# A helical minibinder against serine acetyltransferase

The target was serine acetyltransferase from Pseudomonadota, possibly a single domain of it. All structures and mutation effects were computed, not measured.

Target sequence: MAPVLLYRFGSITSNFKIYPLGSLFSLLNRLLFGIEISRFCKIGPGLCIPHPMGVIIGANSIGSNCIIFQGVTIGSKEIDFPVIRKLRPTIGNNVVIGAGAKILGGIYIADDTTIGANAVVTRDILEGGFTYVGIPATRLENND

Starting binder: SAMEDRRRFLKGLIEFFEAVQKGDKKRQKEIAKFQIRVPENPDYKLAFKILLDIVKDPEDLKELAKYAKDLVPIVKEVLQ

Co-folded model of the target and the binder:
């Protein structure tokens, strides 16, 4: 996925203090795909972003094999200049985040969680394998 | 239009990345051609400014050249 590849290039060059290149890759992601991915976010393999427009990824970390749909915002509830990792979400493996969802704050999202479109998640999700929907997001019951 | 500006910038960007590995004279010629294609939009101006800063530093230029092989196909796919 080309936006994720540009993020990987930006992350690598930032680690080696090749400062203008990190900035370039981030700006190219914005110009080419309409996506913003923090270079400080640690993202595991297999991230898929089918429709990158309007996606903002400001997580502390994202695990493996996640899927993030368009218009998703992941970040802190507060302004964190400079970046304060503990104010940003930690997302597990195999998480699916529906279009327009907001995941905000220093919260944890368990592995195998599905977050419904336009859901607003502001509290930890500790039970994976379920779907969470609504504002604020709550677990869907009896939805096998 | 904004769509025409985007296409012009992306075509210039491809030519710039292809020129990054060439000698100084050809590279500077391509940079000059690219400069007149840069729209007034602040994002495109910033992107071009960053590219100029990279070219001025031989270490940064060498590093950019490593990524140019991967970047050209990416930009071409976005363009069409």
């Amino acid at each position: 996925m080309a936006p994720v590849l540009l993020y990987r290039f930006g992350s690598i060059t930032s680690n080696f203090k090749i400062y203008p290149l990190g900035s370039l890759f981030s700006l190219l992601n914005r110009l080419l795909f309409g996506i913003e991915i923090s270079r400080f976010c640690k993202i595991g393999p297999g991230l898929c972003i089918p429709h990158p427009m309007g996606v903002i990824i400001g997580a502390n970390s994202i695990g493996s094999n996640c899927i993030i749909f368009q218009g998703v915002t992941i970040g802190s509830k507060e302004i964190d200049f400079p970046v304060i990792r503990k104010l940003r979400p930690t997302i597990g493996n195999n998480v699916v985040i529906g279009a327009g969802a907001k995941i905000l704050g220093g919260i944890y999202i368990a592995d195998d969680t599905t977050i419904g479109a336009n859901a607003v998640v502001t509290r930890d999700i500790l039970e994976g394998g379920f779907t969470y929907v609504g504002i604020p997001a709550t677990r869907l019951e009896n939805n096998d | 239009s904004a769509m025409e500006d985007r296409r012009r910038f992306l075509k210039g960007l491809i030519e710039f990345f292809e020129a990054v590995q060439k000698g100084d004279k050809k590279r500077q010629k391509e940079i000059a051609k690219f400069q007149i294609r840069v729209p007034e939009n602040p994002d495109y101006k910033l992107a071009f400014k960053i590219l100029l800063d990279i070219v001025k530093d031989p270490e940064d230029l060498k590093e950019l050249a490593k990524y140019a092989k991967d970047l050209v196909p990416i930009v071409k796919e976005v363009l069409q």

The 80-residue binder lay against a largely hydrophobic, helical patch. Its helix 3 covered target Pro20, Leu24, Leu27 and Leu31, with a salt bridge to target Arg30. Helix 4 ran from target Ile18 and Leu21 past Phe9 and Phe25 to Phe33. From helix 1, binder Arg6 hydrogen-bonded to the backbone of target Leu31 and Leu32. Below, residues belong to the binder unless labelled as the target's.

## Helix 3 and target Leu24

Round 1 tried Tyr44Leu/Ile50Tyr. Tyr44 had rested on target Leu31, and Ile50 on target Pro20, Ser23 and Leu24. Predicted affinity was about the same, and the starting design stayed. Leu44 kept its partner while Tyr50 traded target Pro20 for Leu27, perhaps an even exchange of hydrophobic surface.

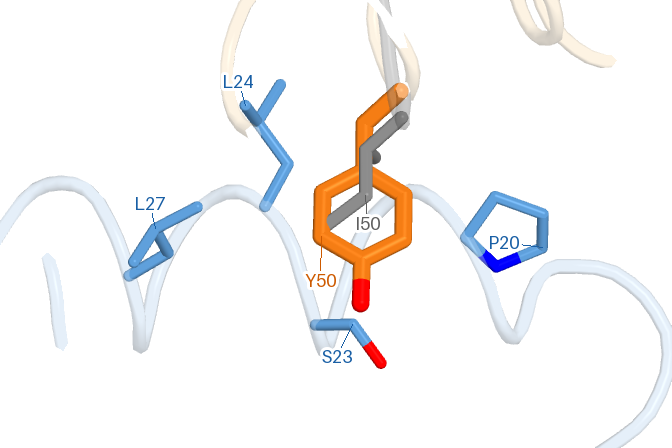
Ile50Tyr beside target Pro20, Ser23, Leu24 and Leu27, with the old side chain gray, the new one orange and the target blue. In every panel, a dashed line is a polar contact in that particular model; a bond that most other predictions lack is treated as absent in the text.

Round 2 made Glu4Ala/Leu46Glu/Ile50Leu, again changing Ile50. Glu4 had no steady contact, and Leu46 had leaned on target Leu27. Predicted affinity rose, making this the best design so far. Ala4 remained out of contact, Glu46 still met target Leu27, and Leu50 held target Ser23 and Leu24. Leucine may have fitted better, though this round could not separate the mutations.

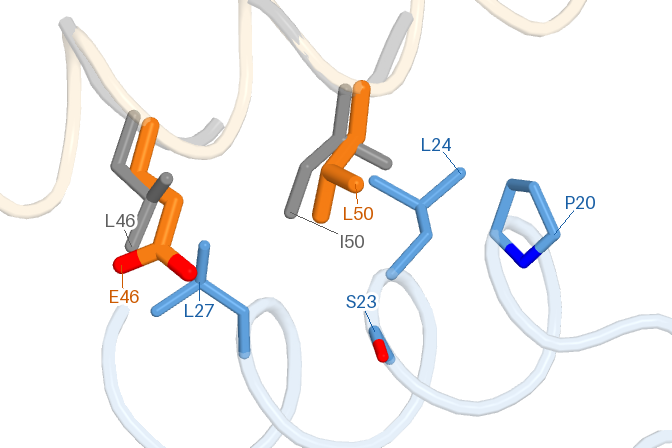
Ile50Leu and Leu46Glu with target Pro20, Ser23, Leu24 and Leu27.

## The rim and center of the patch

In round 3, Arg6Lys/Asp43Ser/Val78Tyr altered the hydrogen bond to target Leu31, the salt bridge to target Arg30 and the packing on target Leu32 and Phe33. The set was predicted to destabilize the complex greatly. Lys6 kept the hydrogen bond, but Ser43 lost the bridge and most of its packing, and Tyr78 lost target Phe33. These losses may have added up.

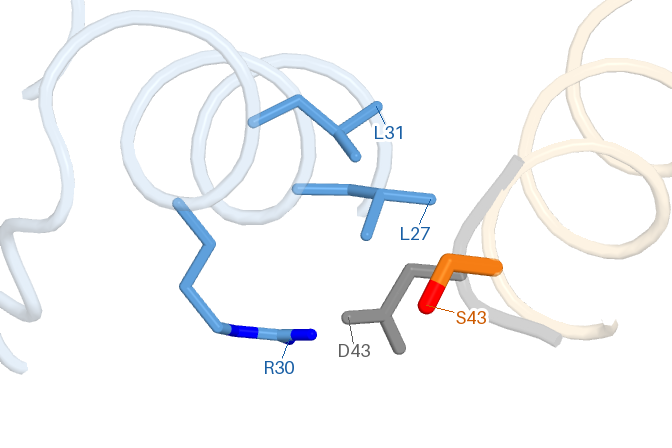
Asp43Ser near target Leu27, Arg30 and Leu31.

Round 4 introduced Leu13Glu/Glu63Gln/Asp70Ser. Leu13 had grazed target Leu28, Glu63 had lain on target Ile18 and Leu21, and Asp70 on target Phe9. Predicted affinity fell sharply, and the binder could not be placed reliably. A charge beside target Leu28 was one possible cause.

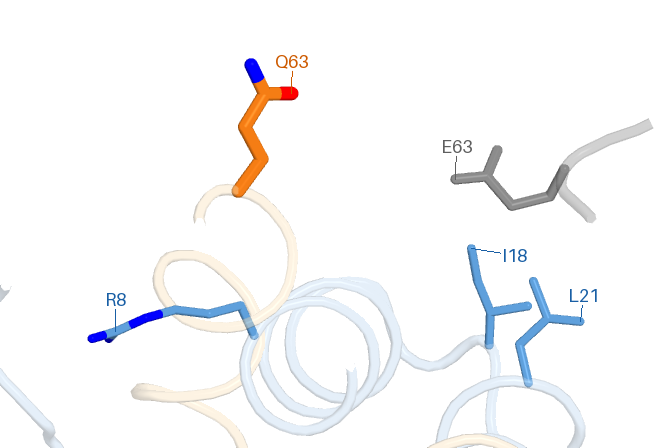
Glu63Gln, laid onto the earlier design's pose, with target Arg8, Ile18 and Leu21.

Round 5 reverted a single residue, Leu50Ile, over target Ser23 and Leu24. Predicted affinity was lower. Ile50 regained target Pro20, while Asp43 slipped off target Leu27. The isomers differ in where they branch, so shape or leucine's greater helix preference probably mattered, and Leu50 likely contributed to the gain in round 2.

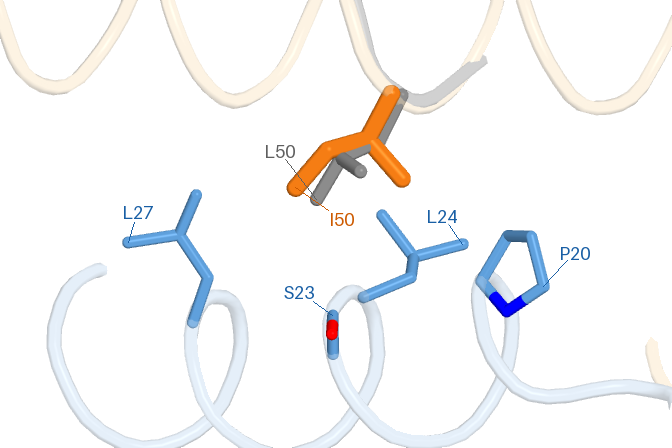
Leu50Ile against target Pro20, Ser23, Leu24 and Leu27.

Round 6 combined Leu50Asn/Glu63Gln/Leu71Ile, at residues covering target Leu24, Leu21 and Phe25, respectively. Predicted affinity dropped steeply, with no dependable binding arrangement. A polar amide would suit this oily center poorly, but Gln63, shared with round 4, was also a suspect.

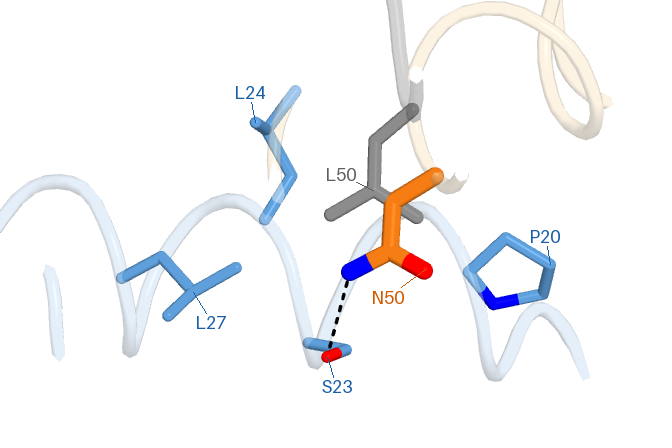
Leu50Asn with target Pro20, Ser23, Leu24 and Leu27.

Arg6Tyr/Glu63Leu/Val78Asn followed in round 7. The old residues had met, in turn, the backbone of target Leu31, target Ile18 and Leu21, and target Leu32 and Phe33. Predicted affinity was far lower. Tyr6 still hydrogen-bonded and Leu63 added target Thr13, but Asn78 lost target Phe33 and Tyr67 left target Leu21. The lost hydrophobic packing may have outweighed the additions.

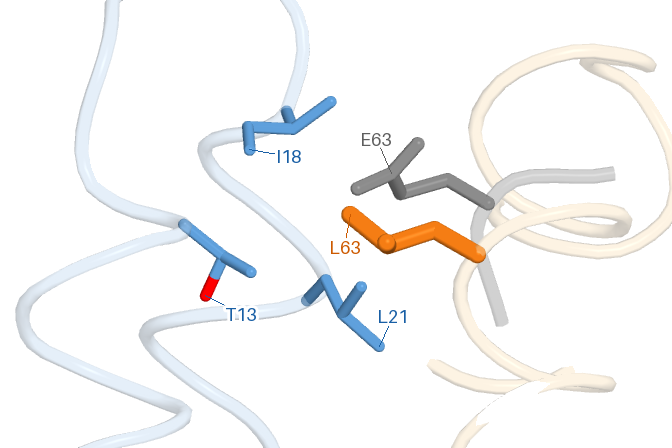
Glu63Leu among target Thr13, Ile18 and Leu21.

## Around target Leu27, Arg30 and Leu31

Round 8 tested Asp43Val/Tyr44Glu. Both old residues had packed on target Leu31, and Asp43 also on target Leu27 while pairing with Arg30. Predicted affinity hardly moved, and the pair was not kept. Val43 retained only target Leu31, which Glu44 just brushed. The salt bridge was apparently dispensable, so its loss alone was unlikely to explain round 3.

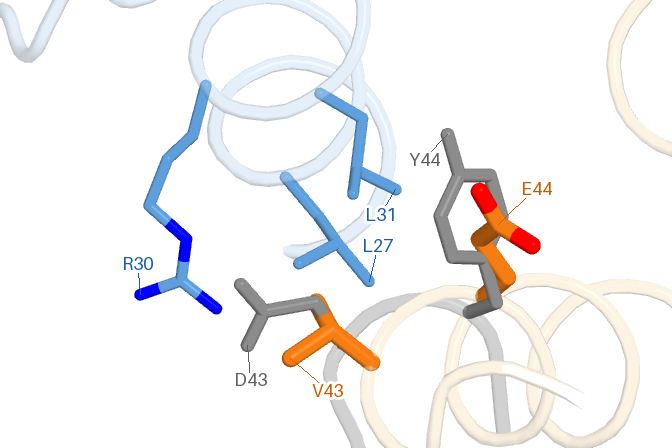
Asp43Val and Tyr44Glu beside target Leu27, Arg30 and Leu31.

Round 9 brought Tyr44Ile/Leu50Phe/Glu63Asp, at the contacts with target Leu31, with Ser23 and Leu24, and with Ile18 and Leu21. Together they were predicted to destabilize the complex severely. Phe50 reached target Leu27, but Ile44 and Asp63 scarcely met their partners. Since position 44 had tolerated change, the shortened Asp63 or bulkier Phe50 seemed likelier causes.

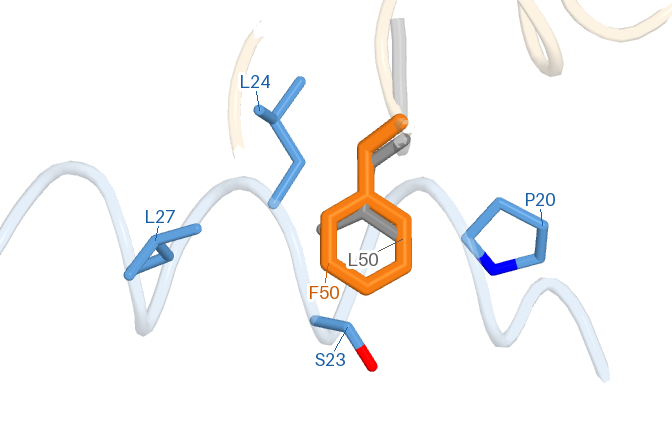
Leu50Phe over target Pro20, Ser23, Leu24 and Leu27.

In round 10, Leu13Phe/Glu46Arg replaced a light touch on target Leu28 and a contact with target Leu27. Predicted affinity fell. Phe13 packed against target Leu28, and Arg46 kept target Leu27 but sat close to target Arg30. Repulsion between the arginines was a plausible cost.

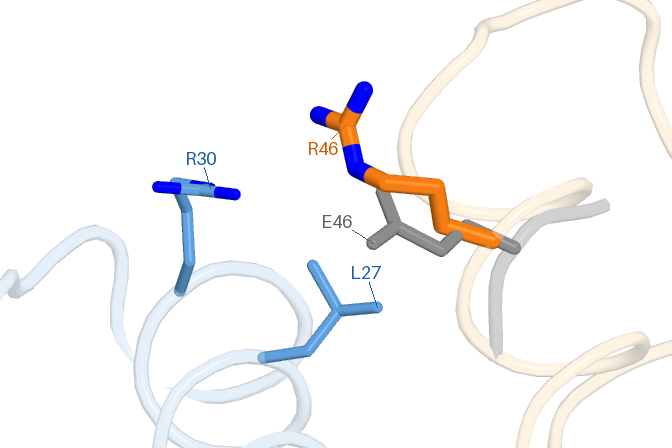
Glu46Arg next to target Leu27 and Arg30.

Round 11 applied Leu10Thr/Leu50Phe/Asp60Pro. Leu10 had covered target Leu32, Leu50 target Ser23 and Leu24, and Asp60 had skimmed target Ile18, Pro20 and Leu21. A large fall in predicted affinity followed. Thr10 nearly lost its partner, Phe50 shifted onto target Pro20, Leu24 and Leu27, and Arg6 lost its hydrogen bond to target Leu31. Pro60 only grazed target Ile18 and may also have distorted helix 4.

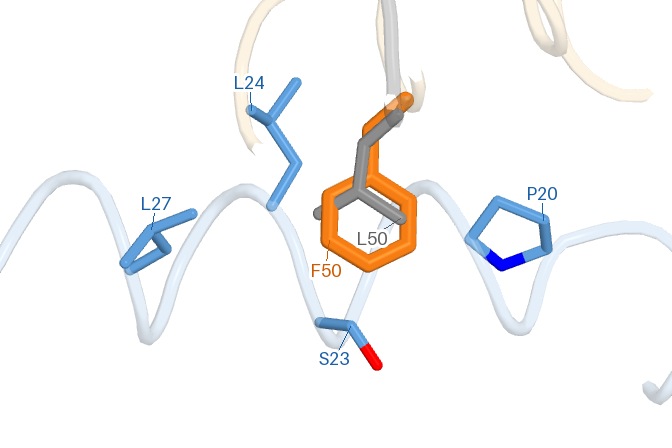
Leu50Phe with target Pro20, Ser23, Leu24 and Leu27.

## Around target Ile18, Pro20 and Leu21

Round 12 made Leu51Ile/Leu64Val, where Leu51 had packed on target Leu24 and Leu64 had brushed target Leu21. Predicted affinity was lower. Ile51 kept its contact and Val64 settled onto target Leu21, which Tyr67 lost. Both replacements branch near the backbone, which may have strained the helices.

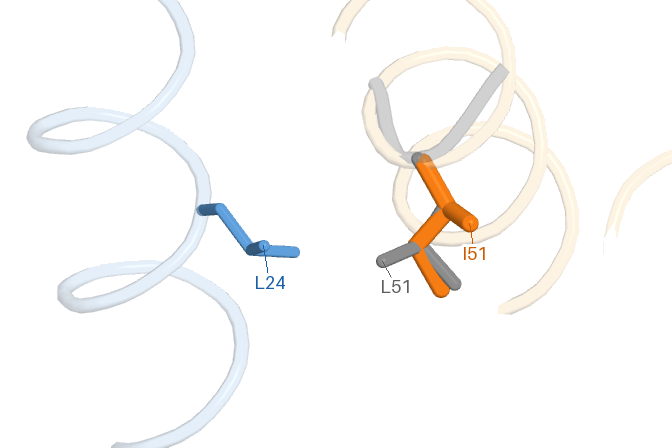
Leu51Ile facing target Leu24.

Round 13 changed only Glu63Thr, at the contact with target Ile18 and Leu21. The mutation was predicted to destabilize the complex. Thr63 reached target Leu21 alone, and Tyr67 again lost that residue. Length probably helped here, although the variants with glutamine or leucine, each carrying other mutations, suggested that length might not suffice.

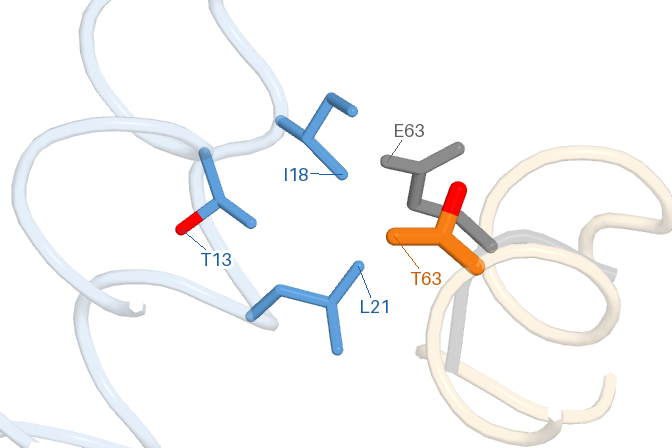
Glu63Thr near target Thr13, Ile18 and Leu21.

Round 14 tried Asp60His, at a residue on the fringe of target Ile18, Pro20 and Leu21. Predicted affinity rose, and this became the best design so far. His60 packed on target Ile18 and Pro20, its flat ring probably covering them better than a short carboxylate could.

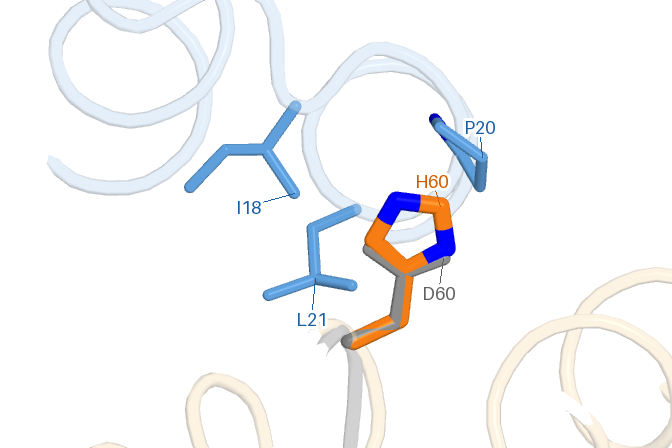
Asp60His beside target Ile18, Pro20 and Leu21.

## The flanks and helix 4

Round 15 added Asp43Glu/Leu52Tyr. Asp43 had paired with target Arg30 and touched target Leu31, while Leu52 had no steady contact. The pair was predicted to stabilize the complex and was carried forward. Glu43 kept both interactions, and Tyr52 stayed off the target. Binder Phe9 and Leu13 gained target Leu31 and Leu28, while other contacts lapsed, including His60 with target Ile18. The contacts did not clearly explain the gain.

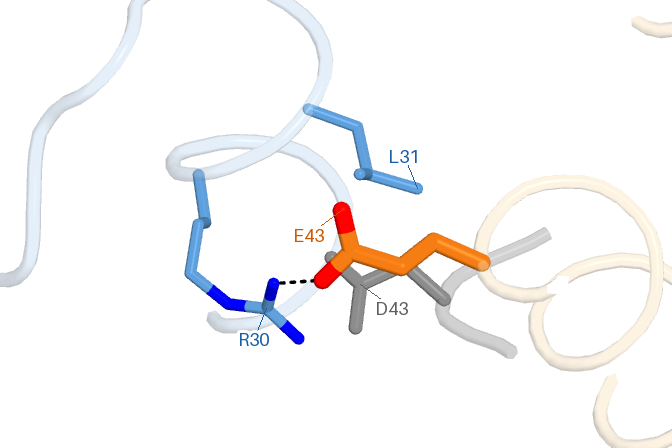
Asp43Glu with target Arg30 and Leu31.

Round 16 tested Arg6Lys/Leu13Ala/Tyr67Met. Arg6 had bonded to the backbone of target Leu31 and Leu32, Leu13 had packed on target Leu28, and Tyr67 had spanned target Phe9, Thr13, Leu21 and Phe25. Predicted affinity was much lower. Lys6 bonded only to target Leu32, Ala13 lost contact, and both Met67 and Glu63 missed target Leu21. Thinner packing was a likely cause, though no single mutation could be blamed.

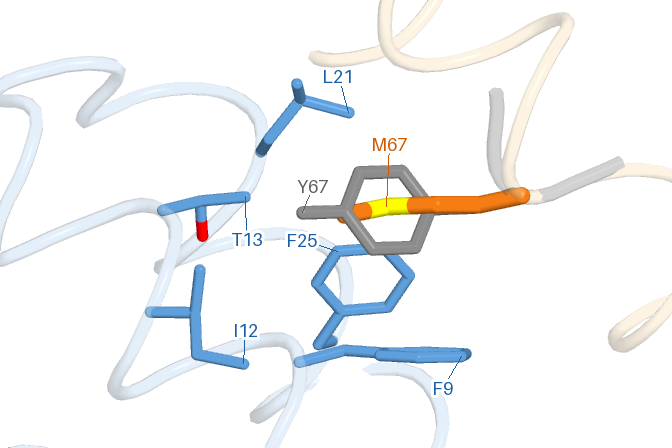
Tyr67Met among target Phe9, Ile12, Thr13, Leu21 and Phe25.

In round 17, His60Ile replaced the ring resting on target Pro20. Predicted affinity fell. Ile60 touched target Pro20 and Leu21, but Tyr67 lost target Leu21 and Ile54 lost target Leu24. The added hydrophobic contact seemed to come at its neighbors' expense.

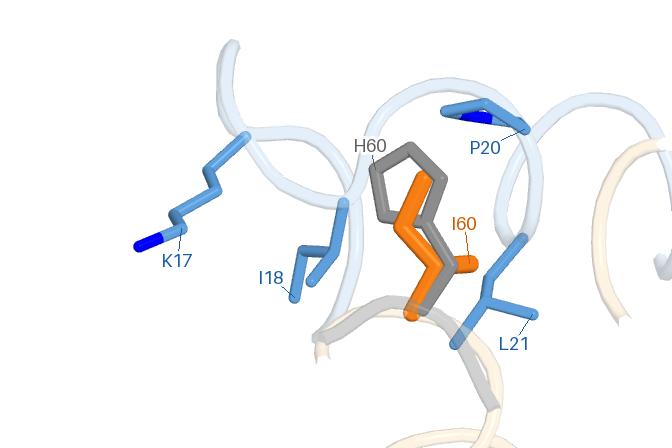
His60Ile near target Lys17, Ile18, Pro20 and Leu21.

## What the target wants

The best design overall came from round 15 and carried Glu4Ala/Asp43Glu/Leu46Glu/Ile50Leu/Leu52Tyr/Asp60His. Its interface was confidently modelled, and its predicted affinity was far higher than at the start.

Final binder: SAMADRRRFLKGLIEFFEAVQKGDKKRQKEIAKFQIRVPENPEYKEAFKLLYDIVKDPEHLKELAKYAKDLVPIVKEVLQ

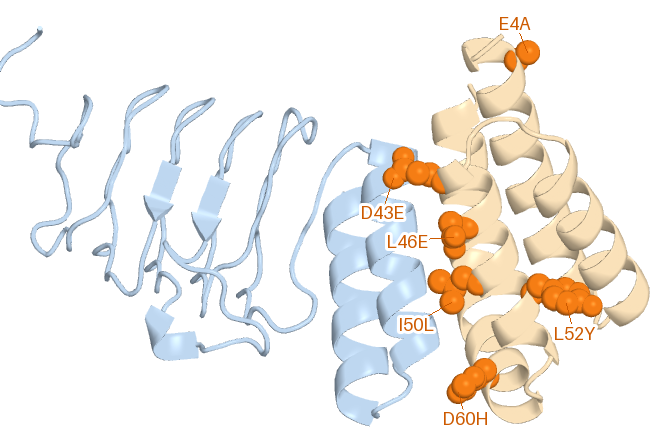
The final complex, with the target pale blue, the binder pale orange and side chains that differ from the start as orange spheres.

The predictions favored a hydrophobic center, with Leu50, Leu51 and Ile54 over target Leu24, and Tyr67 and Leu71 over target Phe25. Single mutations gave the clearest preferences: leucine over isoleucine at 50, histidine over aspartate or isoleucine at 60, and glutamate over threonine at 63.

Evidence from combined mutations supported keeping Arg6 for backbone hydrogen bonds, Leu13 against target Leu28, Tyr67 reaching target Leu21, and Val78 against target Phe33. Positions 43 and 44 were more forgiving, although the best design had Glu43 paired with target Arg30.

The predictions argued against short side chains at 63 and, less certainly, against a positive charge at 46, asparagine or phenylalanine at 50, and proline at 60. Extra hydrophobic contacts often came with lower predicted affinity when existing packing was lost.